Shaping a nanobody against the toxin RelE

How does a binder grip a surface where greasy side chains lie among charged and polar ones? This site on RelE, a bacterial addiction module toxin, mixes isoleucine, leucine and phenylalanine with arginine, lysine and amides across helices, strands and loops. All structures and outcomes here are computed rather than measured, and real binding may differ.

Target: MRVISRKILRDFYSIPKYSDSKIPIEVWFKETSKAFWKSPSDIKEKYRNASFLKDNRIIFNIHGNKYRLIVKIHYNLQTVFIRFIGTHEQYDKIDAEVI

Starting nanobody, the initial working design: EVQLVESGGGLVQPGGSLRLSCAASGRTDNVEFVGWYRQAPGKGRELVAGINLVAGTTGYADSVKGRFTISRDNAKNTLYLQMNSLRPEDTAVYYCAFWKYEYVGGEDKIYVYWGQGTLVTVSS

Numbering is sequential along each chain, not by an antibody scheme. Residues belong to the binder unless marked as the target's.

Q: Do A55Y, T57S and D108Y together make a weaker predicted binder?

A: Yes, a weaker one. In CDR2, Y55 gains packing on target S33, but the smaller S57 slips away from target K34. In CDR3, Y108 reaches target S5 as well as I4, while I110 loses that same I4. The bulkier ring may crowd out its neighbor, though no mutation is isolated.

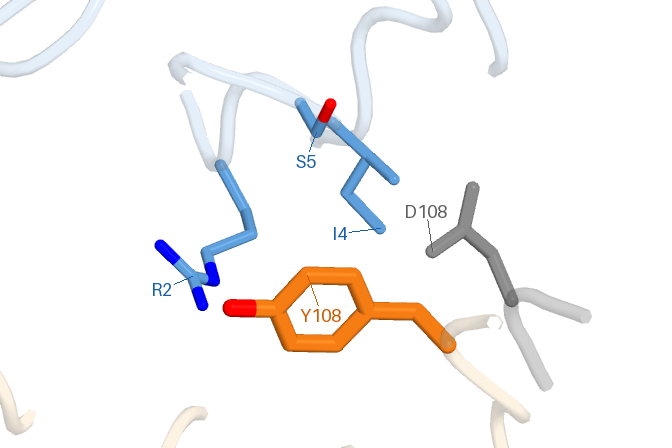
D108Y near target R2, I4 and S5, with the old side chain gray, the new one orange and target residues blue. In every panel, a dashed line is a polar contact in that particular model; some don't hold up in repeat predictions, and the text doesn't count them.

Q: Is the F33Y, D108N, I110V variant predicted to be affinity-enhancing, affinity-reducing or neutral?

A: Strongly affinity-reducing, with no reliable bound arrangement. In the working design, CDR1's F33 rests on target Q78, D108 on target I4, and I110 on target I4, T79 and F81. Adding a hydroxyl, removing a charge and shortening a hydrophobic side chain could each contribute.

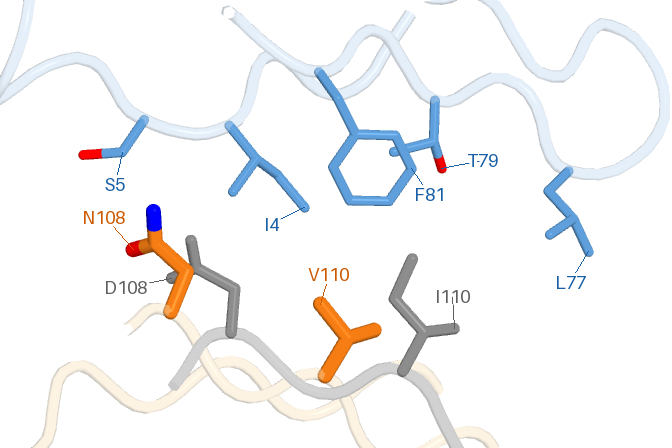
I110V and D108N near target I4, T79 and F81.

Q: Could you say whether F33Y, G59R and Y101H favor predicted binding?

A: No, they are very unfavorable, and the binder's placement becomes uncertain. Besides altering F33, they put a long cation where CDR2's G59 grazes target F36, and a smaller polar ring where CDR3's Y101 lies against target R2 and I4. Their effects cannot be separated.

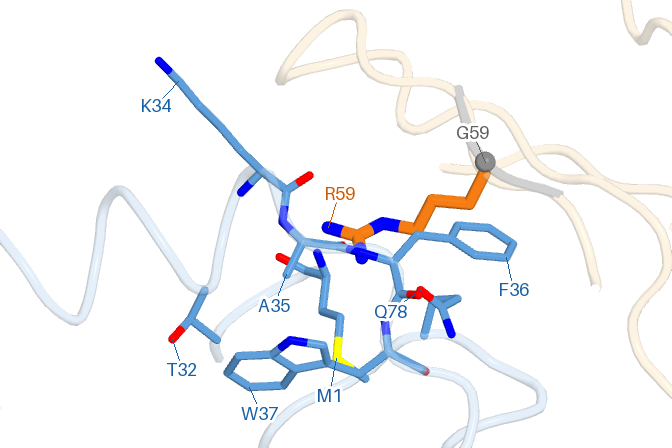
G59R, overlaid on the earlier design's pose, near target K34, F36 and Q78.

Q: With I110Q, does the modelled binder hold on any differently?

A: Yes, it loses hold badly and finds no dependable position. Isoleucine nestles against target I4, T79 and F81, a largely nonpolar strand surface that probably offers glutamine's amide little in exchange for leaving water.

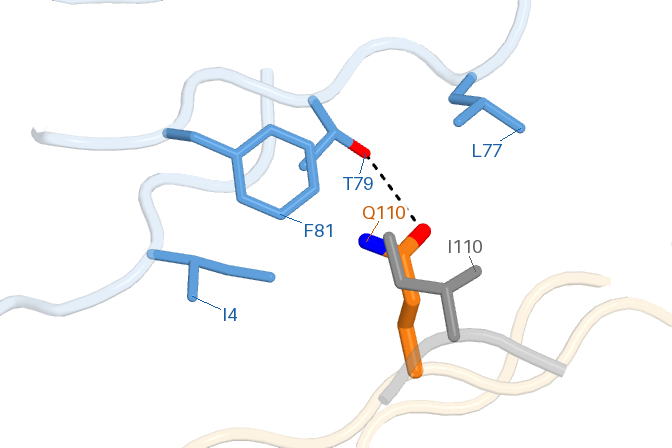
I110Q near target I4, L77, T79 and F81.

Q: Judge E107R: does predicted binding drop?

A: No, it holds about steady. Neither side chain at this CDR3 position keeps contact with the target, which may be why reversing the charge matters so little. The mutation is not kept.

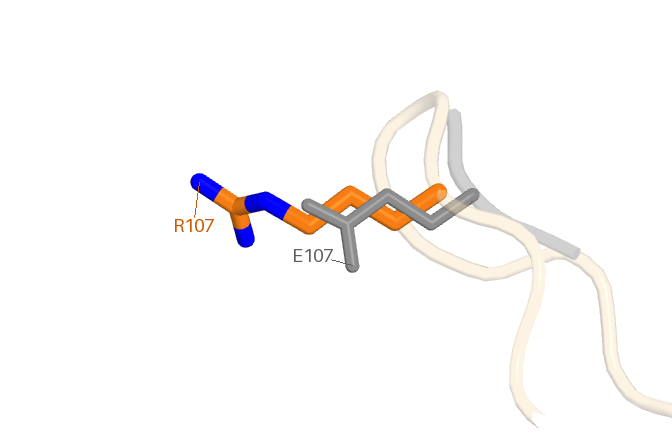
E107R, with no target residue close enough to draw.

Q: Might T57N, G59L and I110L weaken predicted binding?

A: Yes, greatly, leaving no trustworthy pose. T57 normally lies against target K34, and G59 sits just beside target F36. Leucine adds bulk at 59 and moves the branch point at 110, so poor fit is plausible, but the culprit is unknown.

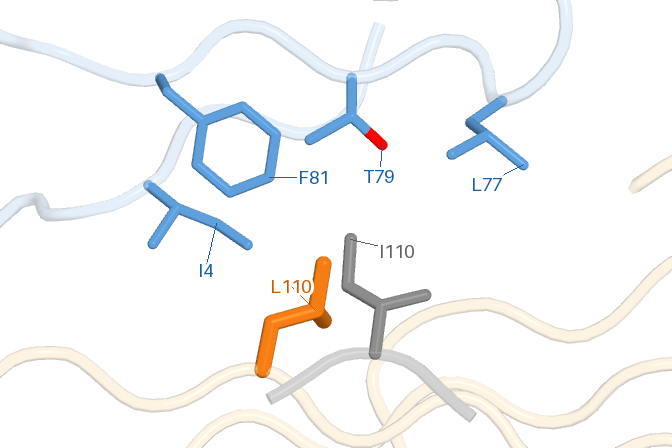
I110L near target I4, L77, T79 and F81.

Q: How would you classify T28L's predicted effect on affinity?

A: Neutral. This CDR1 position makes no lasting target contact as threonine or leucine, so the extra hydrophobic surface apparently has nothing to cover. The working design stands.

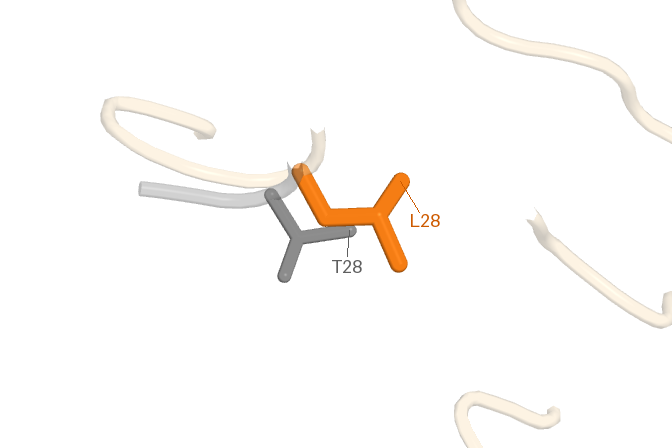
T28L, with no target residue within drawing range.

Q: Are E32D, D108S and I110F a favorable set for predicted binding?

A: No, highly unfavorable, and the complex cannot be modelled with confidence. CDR1's E32 forms a salt bridge with target R2, which shorter aspartate may struggle to reach. Serine offers target I4 less surface, and phenylalanine may overfill the space at 110. Any of these could matter.

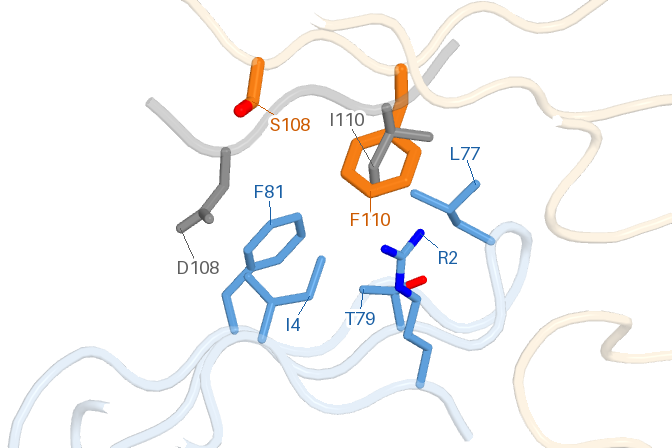
I110F and D108S near target R2, I4, T79 and F81.

Q: If we swap in I110T, does the predicted grip change?

A: Yes, it loosens. Threonine branches like isoleucine but is smaller and polar, and it keeps no steady contact with target I4, T79 or F81. D108 also leaves target I4, and CDR3's W99 loses its hydrogen bond to the backbone of target L77. Isoleucine seems to seat the surrounding loop.

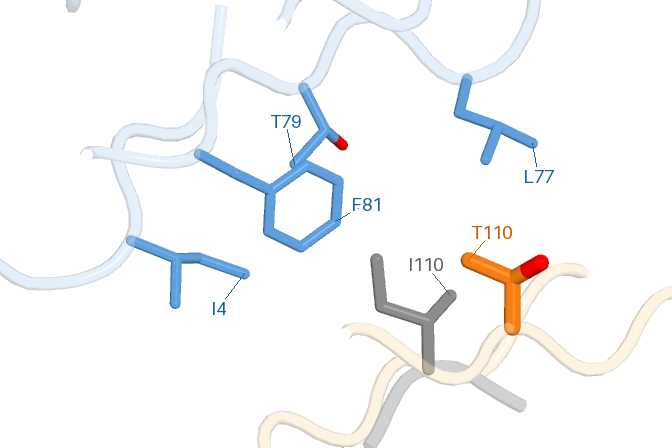
I110T near target I4, L77, T79 and F81.

Q: Does predicted binding fall with F33Y alone?

A: Yes, it falls. Tyrosine still meets target Q78, but W99 loses its packing on target R2 and its hydrogen bond to the target L77 backbone. The added hydroxyl may disturb how neighboring side chains settle.

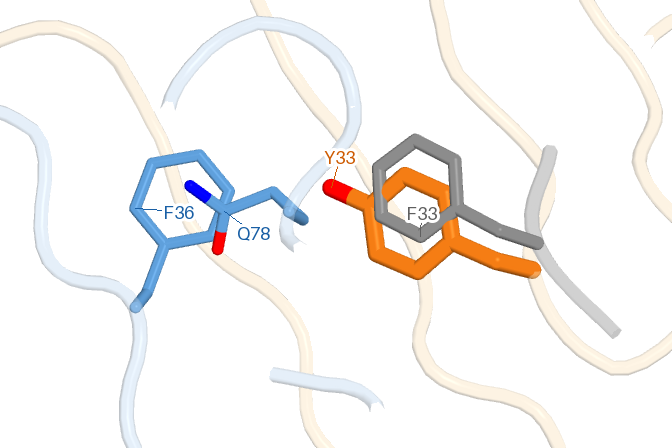
F33Y near target F36 and Q78.

Q: Would F33L, G59Q and W99M give a weaker predicted binder?

A: Yes, far weaker, with no convincing docked structure. The rings against target Q78 (F33) and target R2 and L77 (W99) both disappear, while glutamine adds bulk beside target F36. The variant cannot show which mutation is responsible.

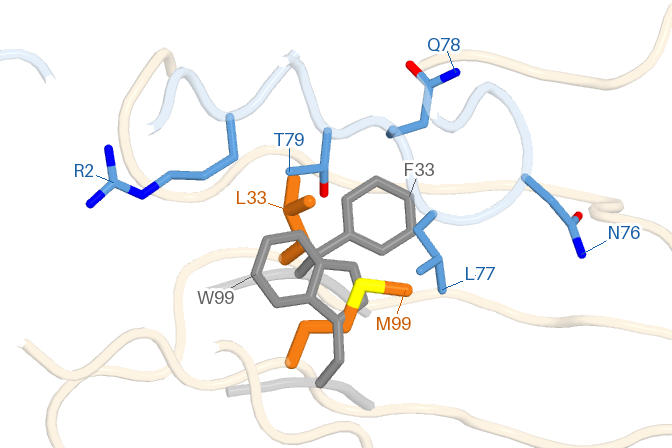
W99M and F33L near target R2, L77 and Q78.

Q: Which class does W99L, V104I, E107R fall into for predicted affinity?

A: Affinity-enhancing, and it becomes the working design. L99 keeps the packing on target L77, a natural partner for leucine, but gives up the backbone hydrogen bond and the contact with target R2. Y101 gains a hydrogen bond to target T79. CDR3 positions 104 and 107 stay off the target, and E107R alone changes little, so W99L is the likeliest contributor, though it is never tested singly.

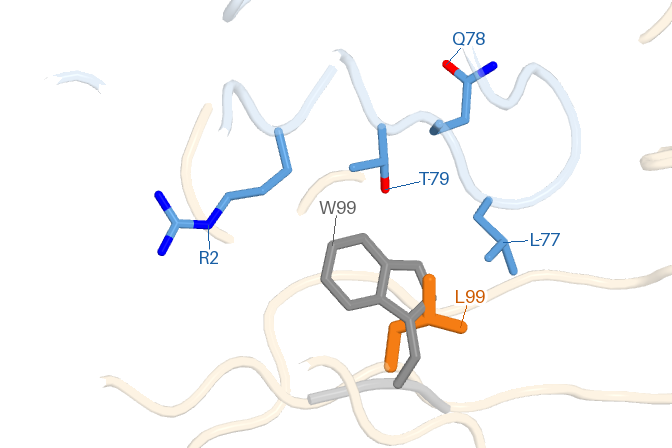
W99L near target R2, L77, Q78 and T79.

Q: Could you tell me whether D108S favors predicted binding?

A: No, it is severely unfavorable, and the pose becomes unreliable. Aspartate's only steady target contact is packing on I4, which hardly explains so large a loss. Its charge or shape may also support the CDR3 loop.

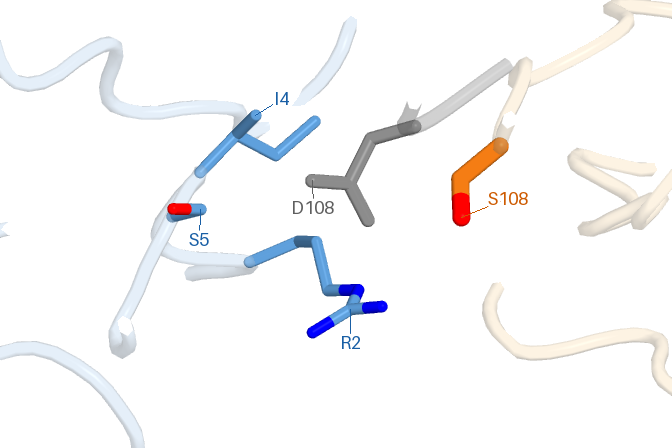
D108S, overlaid on the earlier design's pose, near target R2, I4 and S5.

Q: With E32S, F33I and G59S, is the modelled hold any different?

A: Yes, much poorer, with no settled placement. Serine at 32 cannot form the salt bridge with target R2, isoleucine replaces a ring now touching target F36 and Q78, and position 59 grows beside target F36. The lost charge is one suspect among several.

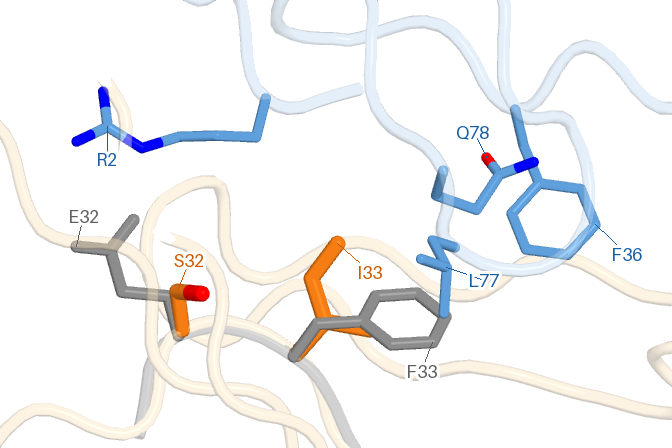
F33I and E32S, overlaid on the earlier design's pose, near target R2, F36 and Q78.

Q: Judge Y101F: does predicted binding drop?

A: No, it climbs, and the mutation joins the working design. The ring still lies against target R2 and I4, while the hydrogen bond to target T79 goes. The contacts alone do not explain the gain, but perhaps that bond never repaid the cost of taking a hydroxyl out of water.

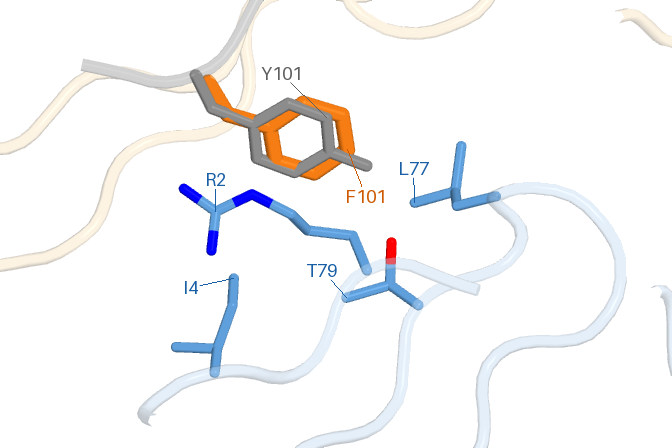
Y101F near target R2, I4, L77 and T79.

Q: Does E32L make this a weaker predicted binder?

A: Yes, much weaker. Leucine touches target R2 but cannot pair with its positive charge. Packing appears to be no substitute for glutamate's salt bridge.

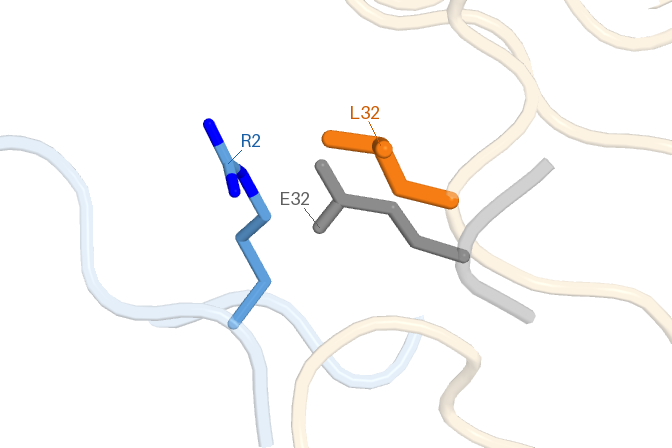
E32L near target R2.

Q: Is G50L predicted to enhance affinity, reduce it or leave it alone?

A: Enhance it, and the mutation is kept. Glycine at this CDR2 position only brushes target F36, whereas leucine packs against target F36 and Q78, apparently filling a gap. F33 shifts from target F36 to target M1 and R2, and framework D62 gains packing on target K38, although F101 loses target I4.

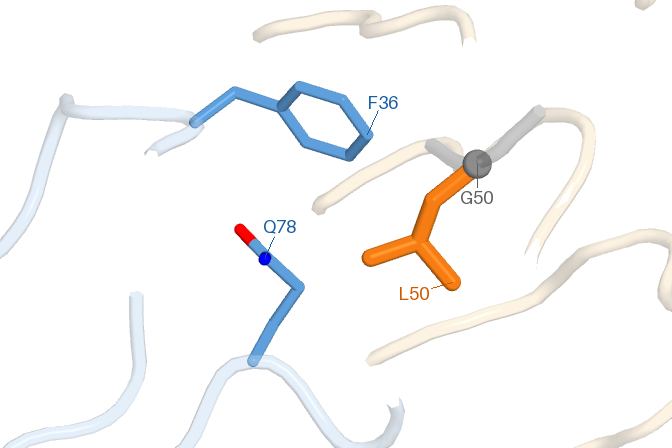
G50L near target F36 and Q78.

The best design carries G50L, W99L, Y101F, V104I and E107R. It is predicted to bind far better than the start, with a confidently modelled interface.

Final nanobody: EVQLVESGGGLVQPGGSLRLSCAASGRTDNVEFVGWYRQAPGKGRELVALINLVAGTTGYADSVKGRFTISRDNAKNTLYLQMNSLRPEDTAVYYCAFLKFEYIGGRDKIYVYWGQGTLVTVSS

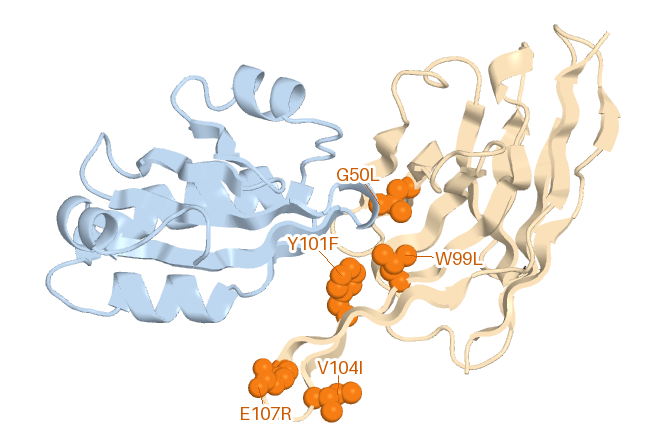
The final complex, with the target pale blue, the binder pale orange and side chains that differ from the start as orange spheres.

What does this target want? The predictions favor well-fitted nonpolar side chains: isoleucine at 110 against target I4, T79 and F81, leucine at 50 against target F36 and Q78, and probably leucine at 99 against target L77. They prefer phenylalanine to tyrosine at 33 and 101, both beside target R2. They also favor keeping E32 for its salt bridge with target R2, and D108 beside target I4. The framework contributes contacts that no variant tests: Y37, R45 and L47 hydrogen-bond with target N76, and D62 pairs with target K38.

The computed results argue against polar residues at 110, losing the charge at 32, and serine at 108. Every variant that enlarges G59 fares badly, though always alongside other mutations. Positions away from the target, such as 28 and 107, appear to offer little on their own.